# Fitting a Nanobody to a Greasy Patch Ringed by Lysines

A protein surface that mixes oily side chains with positive charges asks two things of a binder. The oily part wants to be covered by nonpolar side chains of the right size, while the charged rim invites acidic or polar partners. The target here, a bacterial DUF6922 domain-containing protein, poses this problem, and the binder is a nanobody, a single antibody domain that makes contact mainly through three loops, CDR1, CDR2 and CDR3.

Everything below, structures and outcomes alike, is computed by a structural model; the effects are plausible predictions that no experiment has confirmed.

Target sequence: MSNNNEILQQLSKHLFWDVDISEVDVEKHVRFIVERVVTRGNLNDFKLLLKTYTKKMIAQNVVKIRSLDKKTINFLSIYFDIDKKDFRCYS

Starting binder sequence: EVQLVESGGGQVETGGSLRLSCQASGSITDFLLLAWFRQRPGKEREFVATIDVEDGETTYGSSVKGRFTISRDNAKSTVYLQMNSLKPEDTAVYYCYAAAFIDQSWGQGTQVTVSS

The two are predicted to dock like this:
Amino acid sequence: MSNNNEILQQLSKHLFWDVDISEVDVEKHVRFIVERVVTRGNLNDFKLLLKTYTKKMIAQNVVKIRSLDKKTINFLSIYFDIDKKDFRCYS
Amino acid sequence: EVQLVESGGGQVETGGSLRLSCQASGSITDFLLLAWFRQRPGKEREFVATIDVEDGETTYGSSVKGRFTISRDNAKSTVYLQMNSLKPEDTAVYYCYAAAFIDQSWGQGTQVTVSS
């Protein structure tokens, strides 16, 4: 339902400060969008992510992020039911 | 920063019931996730129950499913854990948890002791 370019218009503009937003594709650039929201977004941005992608899709991408702080890992671990050891950046 | 205060713990016989409450210092509708965790003696903190604020979906740990129920009262800014058919292995400190994305809060915990 919300997986078209509407999410790009509703997300915080600072998430994409360094790219041409017209070249971002919701379906091709899932990892990029997920990473920007998870690392730099706010609650509303995260809610938009949940409306756009399935929890499974989001979970598959968050475990691959190279750098997350402890608070973010803890929330994602609880929310998506992911063992912290399954995160790429977990040490 | 939201503060969470648990209450309702205590001592109860096997087969008994308790209802835990968690009072939030702010509106619980501002969170994304509300949960209960517990720490049994000598064990790590473990998941008990969650409620997704957006869609109301609940999840439960396998050892408590069918016996425990998470709920909330938005007007009172309170999260509840109804615990039925209690067993000695349910003895633990129970913690309330709330998250508004990366902003997360934990309560101080309330002791539940289930005697044979």
């Amino acid at each position: 339902m919300s997986n078209n370019n509407e999410i790009l218009q509703q997300l915080s503009k600072h998430l994409f400060w360094d790219v041409d937003i017209s070249e971002v594709d919701v379906e091709k650039h899932v990892r990029f969008i997920v990473e920007r929201v998870v690392t730099r977004g706010n609650l509303n941005d995260f809610k938009l992510l949940l409306k756009t992608y399935t929890k499974k899709m989001i979970a598959q991408n968050v475990v691959k992020i190279r750098s997350l702080d402890k608070k973010t890992i803890n929330f994602l671990s609880i929310y998506f039911d992911i063992d912290k050891k399954d995160f790429r950046c977990y040490s | 920063e939201v503060q969470l205060v648990e209450s309702g713990g205590g001592q109860v016989e096997t087969g008994g019931s308790l209802r835990l409450s968690c009072q939030a210092s702010g509106s619980i509708t501002d969170f994304l996730l509300l949960a209960w965790f517990r720490q049994r003696p000598g064990k790590e903190r473990e998941f008990v129950a969650t409620i997704d604020v957006e869609d109301g979906e609940t999840t439960y740990g396998s050892s408590v499913k069918g016996r425990f129920t998470i709920s909330r009262d938005n007007a009172k800014s309170t999260v509840y854990l109804q615990m039925n058919s209690l067993k000695p292995e349910d003895t633990a400190v129970y913690y309330c948890y709330a998250a508004a994305f990366i902003d997360q809060s934990w309560g101080q915990g309330t002791q539940v002791t289930v005697s044979s």

Numbering runs sequentially along each chain as shown, not by an antibody scheme.

On the target, Phe46, Phe75, Ile78 and Tyr79 form much of the nonpolar surface, with Val38 and Leu43 beside them. Lys47, Lys55 and Lys71 supply positive charge nearby. In the starting model, the binder's Leu32, Leu33 and Phe101 cover the oily area, while its Asp52 and Glu54 face lysines. Each round tests a substitution on the working design, the best version so far.

## CDR3 over the helices

The first round is Tyr97Ser. Binder Tyr97, in CDR3, rests against target Ile78. Carrying Tyr97Ser, the binder is predicted to attach to the target less firmly, so the working design keeps its tyrosine. Ser97 makes no lasting contact, and nearby Gln104 loses its hydrogen bonds to Asn74 and the backbone of Lys71. A likely reason is that serine is too small to replace the tyrosine's contact surface.

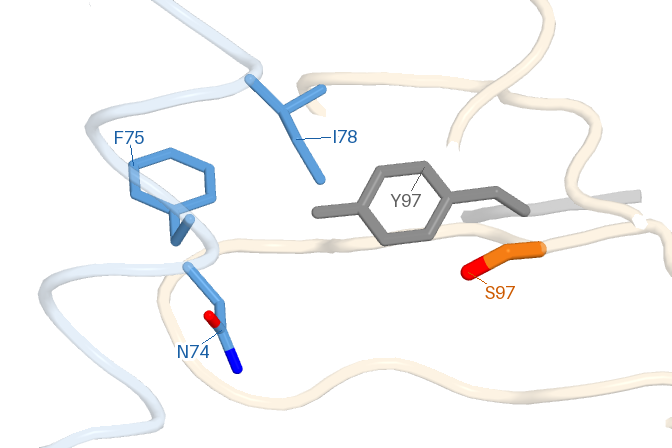
Close-up of Tyr97Ser, with the old side chain in gray, the new one in orange and target residues Asn74, Phe75 and Ile78 in blue. Throughout, dashed lines are the polar contacts of just the one model drawn; only those that persist from model to model count as bonds in the text.

Next comes Phe101Arg, also in CDR3. Phe101 reaches deep into the oily area, touching target Val38, Asn42, Leu43, Phe46 and Phe75. Phe101Arg is predicted to weaken binding severely, and the phenylalanine stays. The model no longer settles on a dependable arrangement of the two proteins, so there are no new contacts to interpret. Arginine's positive charge probably sits poorly among these mostly nonpolar neighbors.

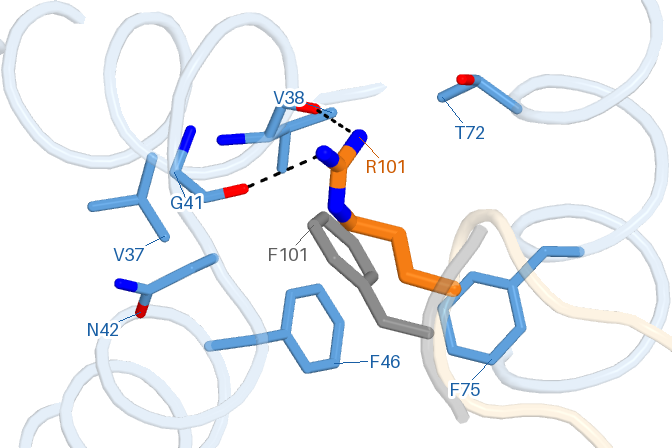
Close-up of Phe101Arg near target residues Val37, Val38, Gly41, Asn42, Phe46, Thr72 and Phe75.

## The acidic loop and the CDR1 leucine

Glu54Asp moves attention to CDR2, where Glu54 forms a salt bridge with target Lys47 and lies against its side chain. Relative to the working design, Glu54Asp seems to leave predicted complex formation about unchanged, and the glutamate is retained. Asp54 still forms the salt bridge but loses the broader contact. The two acids share a charge and differ by a single carbon in length, which may be why the exchange costs so little.

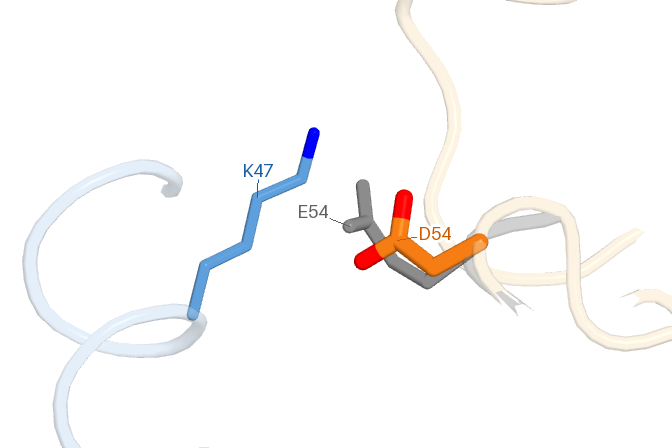
Close-up of Glu54Asp beside target Lys47.

Leu32Glu probes CDR1. Leu32 nestles among target Phe46, Leu50, Phe75 and Tyr79. Carrying Leu32Glu, the binder is expected to attach to the target far less firmly, and the leucine remains in the working design. Once again the model offers no arrangement reliable enough to read contacts from. The likely problem is a negative charge placed where the surroundings are largely nonpolar.

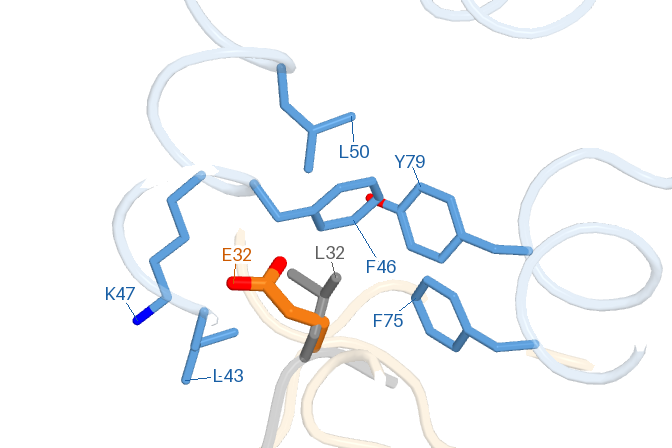
Close-up of Leu32Glu near target residues Leu43, Phe46, Lys47, Leu50, Phe75 and Tyr79.

## Tyrosine 97 and aspartate 52

Tyr97Ala returns to the CDR3 tyrosine that touches Ile78, this time with a small nonpolar replacement. Tyr97Ala is predicted to weaken binding, and Tyr97 is kept. Ala97 has no lasting contact with the target, and Gln104 again loses its hydrogen bonds to Asn74 and the Lys71 backbone. Because alanine and serine differ in polarity yet both fall short, lost size is the simplest shared explanation.

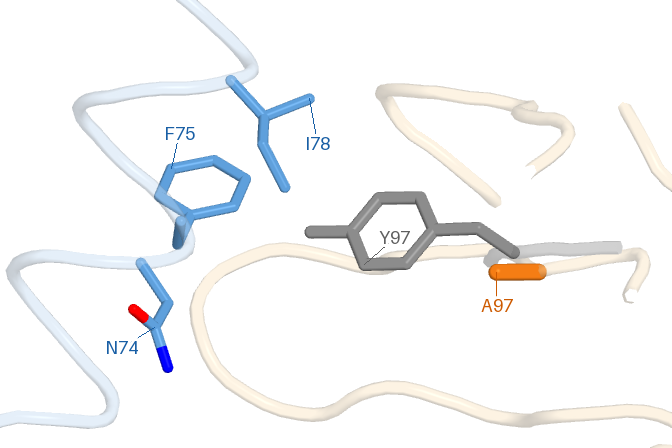
Close-up of Tyr97Ala near target residues Asn74, Phe75 and Ile78.

In CDR2, Asp52Trp replaces an acid that forms a salt bridge with target Lys55 and both hydrogen-bonds to and touches Tyr79. Relative to the working design, Asp52Trp seems to disfavor complex formation strongly, as the model predicts it, and the aspartate stays. No trustworthy arrangement emerges. Tryptophan is far bulkier than aspartate and also uncharged; its bulk may be the obstacle, but this round alone cannot separate the two changes.

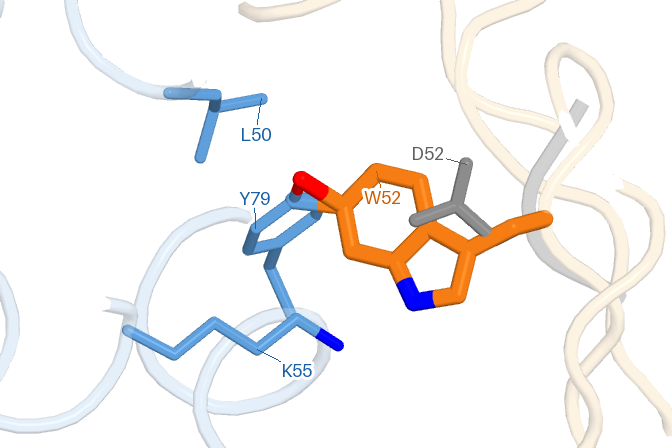
Close-up of Asp52Trp near target residues Leu50, Lys55 and Tyr79.

## CDR1 residue 33 and the CDR3 anchor

Leu33Val trims a CDR1 side chain that lies against target Ile78 and Tyr79. Carrying Leu33Val, the binder is predicted to attach to the target more firmly, so valine enters the working design. Val33 keeps the contact with Tyr79 but gives up the one with Ile78. The contact list therefore does not explain the gain; a slightly smaller nonpolar side chain may simply fit better here.

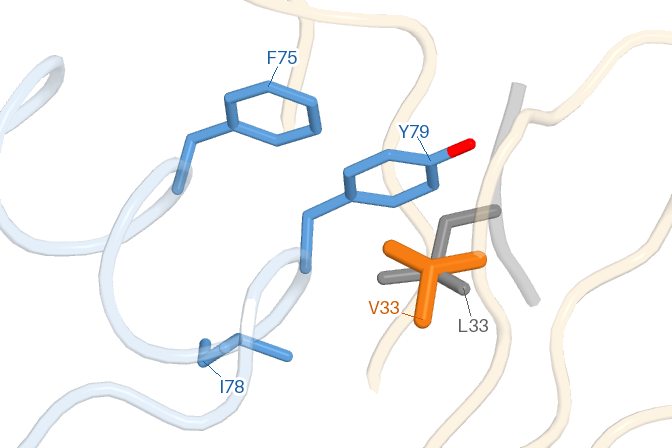
Close-up of Leu33Val near target residues Phe75, Ile78 and Tyr79.

Phe101Trp exchanges one aromatic residue for a larger one, at the position that touches Val38, Asn42, Leu43, Phe46 and Phe75. Phe101Trp is predicted to weaken binding, and the working design keeps phenylalanine. Trp101 reaches the same five target residues, so no missing contact accounts for the decline. Its extra size may be harder to accommodate.

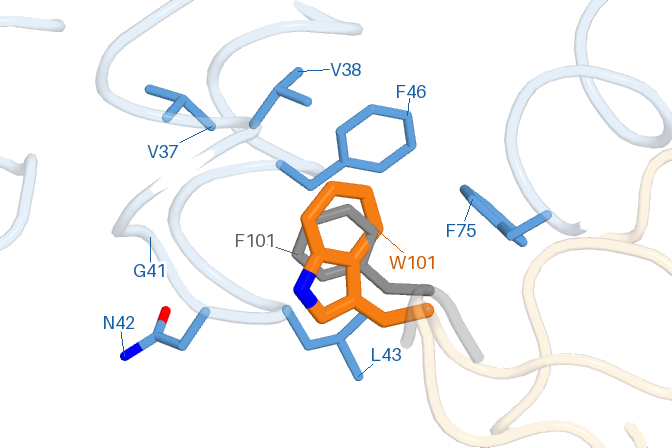
Close-up of Phe101Trp near target residues Val37, Val38, Gly41, Asn42, Leu43, Phe46 and Phe75.

## CDR2 beside lysine 55 and tyrosine 79

Asp52Asn removes the negative charge from residue 52 while changing its size very little. The aspartate has its salt bridge to Lys55 and its hydrogen bond to Tyr79 at stake. Relative to the working design, Asp52Asn seems to favor predicted complex formation by a large margin, and it is carried forward alongside Val33.

Asn52 itself has only marginal contact with Lys55 and Tyr79. Elsewhere, binder Phe47 and Thr50 now meet Ile78, while Tyr97 trades its contact with Ile78 for a hydrogen bond to Asn74. Ile102 loses Thr72, and Gln104 loses its bond to Asn74. The new nonpolar contacts may contribute, but the model does not show why the gain is so large. It does suggest that losing the charge is not, by itself, what makes tryptophan unsuitable here.

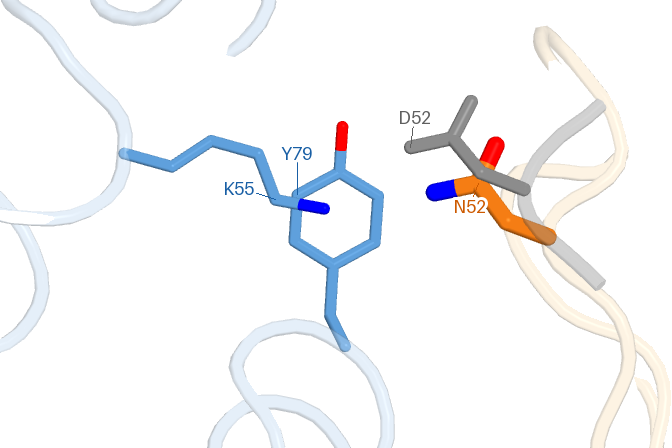
Close-up of Asp52Asn beside target residues Lys55 and Tyr79.

Glu54Asp is now tried again in this changed setting, where Glu54 no longer bridges Lys47 and only grazes Tyr79. Carrying Glu54Asp, the binder is predicted to attach to the target less firmly, and glutamate stays. Yet Asp54 gains a salt bridge with Lys55 and a hydrogen bond to Tyr79. Binder Asp55 also bridges Lys55, and Asn52 touches Tyr79 and hydrogen-bonds to its backbone, while Val33 loses its contact with Tyr79. That lost nonpolar contact may matter, but the overall tally does not explain the decline.

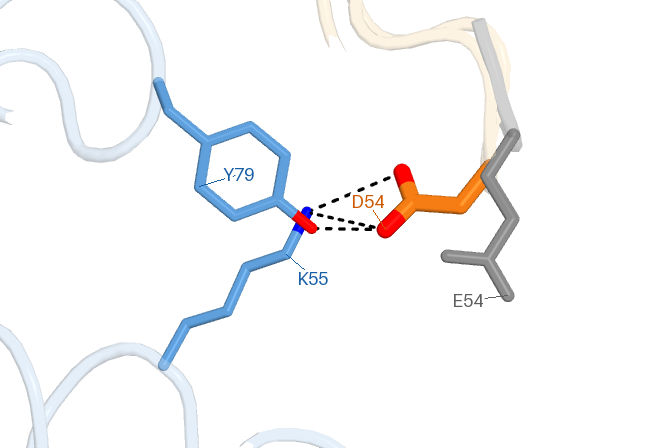
Close-up of Glu54Asp beside target residues Lys55 and Tyr79.

## Residues 102 and 33

Ile102Phe enlarges a CDR3 side chain that has only light contact with target Gly41, Asn42 and Lys71. Ile102Phe is predicted to weaken binding, so isoleucine remains. The backbone of Phe102 forms a hydrogen bond to Lys71, which evidently does not compensate in the model. The larger aromatic ring may fit poorly at this spot.

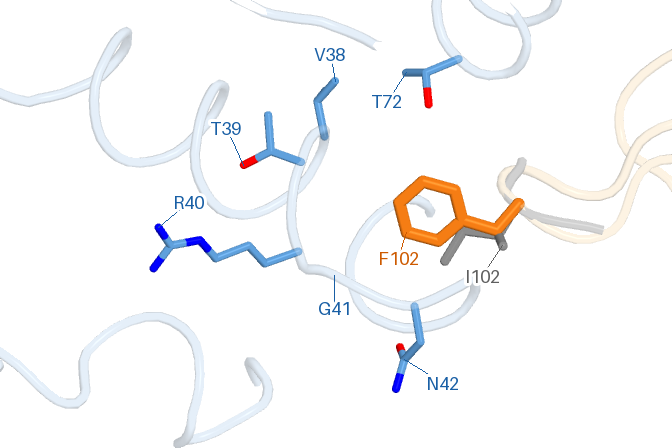
Close-up of Ile102Phe near target residues Val38, Thr39, Arg40, Gly41, Asn42 and Thr72.

Val33Tyr puts a large aromatic side chain in CDR1, where Val33 touches Phe75, Ile78 and Tyr79. Relative to the working design, Val33Tyr seems to disfavor predicted complex formation strongly, and valine stays. Tyr33 touches the same three residues, so contact identity cannot account for the result. Excess bulk is a reasonable suspicion, in keeping with the earlier preference for valine over leucine.

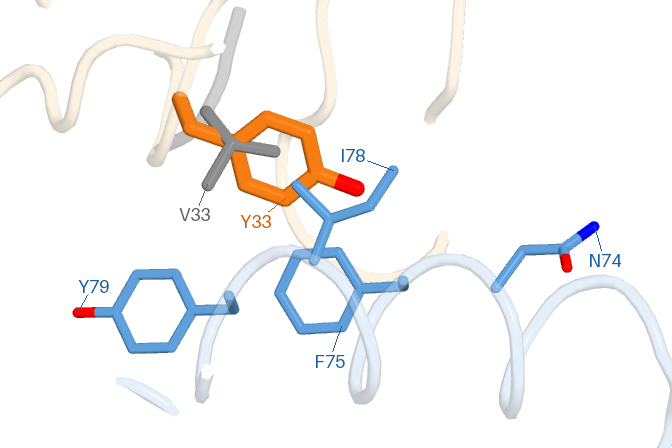
Close-up of Val33Tyr near target residues Asn74, Phe75, Ile78 and Tyr79.

## The outer edge and the tip of CDR3

Thr59Ala shortens a CDR2 side chain that lightly brushes target Asp81. Carrying Thr59Ala, the binder is expected to attach to the target about as firmly as before, and threonine is kept. Ala59 has the same slight contact, suggesting that the threonine's hydroxyl group contributes little.

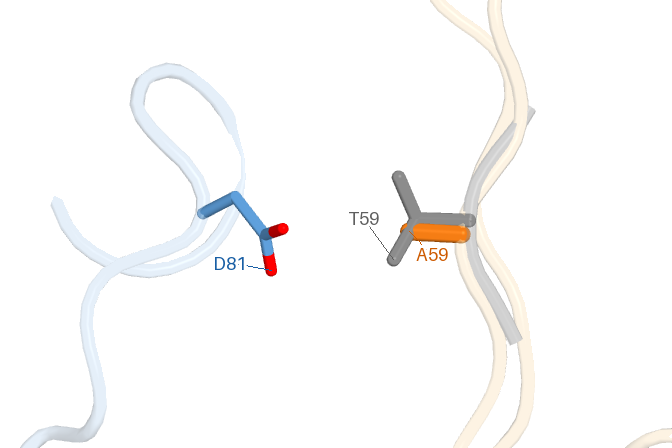
Close-up of Thr59Ala beside target Asp81.

Ile102Val makes a smaller change at the CDR3 position lightly touching Gly41, Asn42 and Lys71. Ile102Val is predicted to have almost no effect on binding, and isoleucine stays. Val102 retains only a slight contact with Gly41. Both side chains are compact and nonpolar, which may be enough for this position.

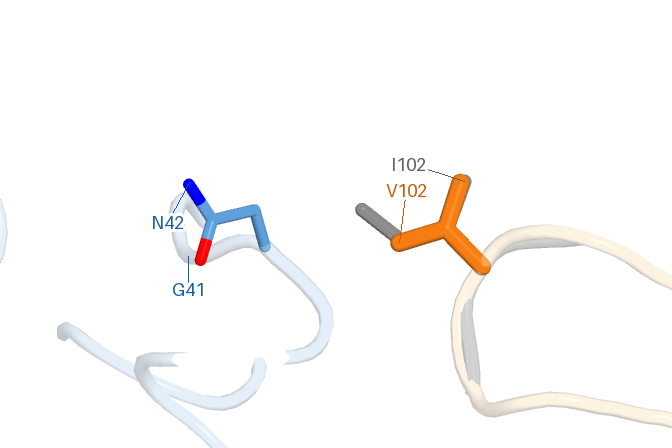
Close-up of Ile102Val near target residues Gly41 and Asn42.

Thr59Glu brings a negative charge to the CDR2 residue beside Asp81. Relative to the working design, Thr59Glu seems to leave predicted complex formation about unchanged, and threonine remains. Glu59 rests against Asp81 despite their like charges. Repulsion would be the ordinary expectation, so any penalty is presumably small or offset elsewhere.

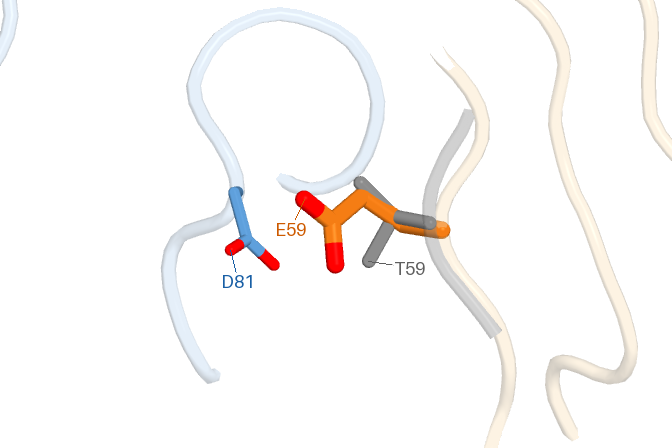
Close-up of Thr59Glu beside target Asp81.

## Phenylalanine 101 revisited

Phe101Ser replaces the broad aromatic side chain touching Val38, Asn42, Leu43, Phe46 and Phe75 with a small polar one. Carrying Phe101Ser, the binder is predicted to attach to the target less firmly, and phenylalanine is retained. Ser101 still meets Phe46 and Phe75 but loses the other three residues, and Tyr97 loses its hydrogen bond to Asn74. Serine probably offers too little nonpolar surface to fill the space.

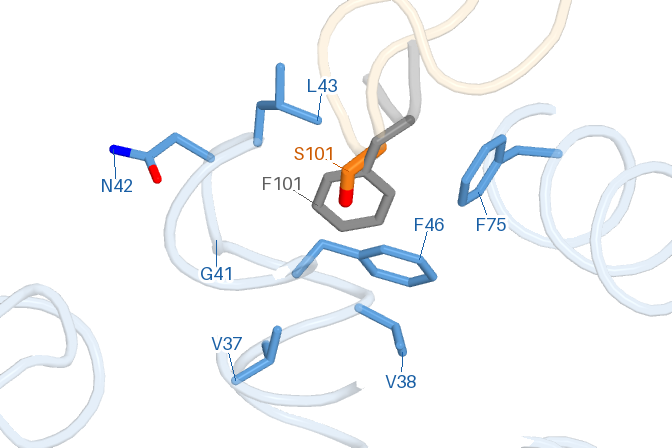
Close-up of Phe101Ser near target residues Val37, Val38, Gly41, Asn42, Leu43, Phe46 and Phe75.

## The assembled interface

The overall best design combines Leu33Val + Asp52Asn and is predicted to bind far better than the starting nanobody.

Final binder sequence: EVQLVESGGGQVETGGSLRLSCQASGSITDFLVLAWFRQRPGKEREFVATINVEDGETTYGSSVKGRFTISRDNAKSTVYLQMNSLKPEDTAVYYCYAAAFIDQSWGQGTQVTVSS

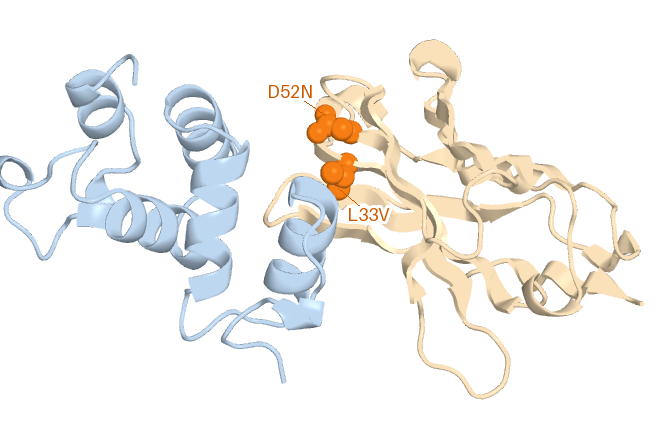
The whole final complex, with the target in pale blue, the binder in pale orange and the side chains that differ from the start as orange spheres.

## What this target wants from a binder

The predictions favor a nonpolar core with carefully chosen sizes. Phe101 is its clearest anchor, spanning Val38 to Phe75: serine, tryptophan and arginine all do worse there, arginine most severely. At position 32, leucine suits the pocket formed by Leu43, Phe46, Phe75 and Tyr79, and a negative charge should be avoided. Position 33 favors compact valine over leucine, and tyrosine is strongly disfavored.

Around this core, polarity needs restraint. Asparagine is favored over aspartate at position 52, even though it gives up a salt bridge, while tryptophan is a poor choice. Tyrosine is preferable to serine or alanine at position 97, though those comparisons precede the changes at 33 and 52. Position 54 can keep its glutamate; aspartate is neutral in the first setting but unfavorable in the later one.

At the edges, position 102 accepts isoleucine or valine but not phenylalanine, and position 59 tolerates threonine, alanine or glutamate. The broad lesson is to fill the oily surface without overcrowding it, keep charge out of its center, and not assume that an added salt bridge or hydrogen bond will strengthen the complex.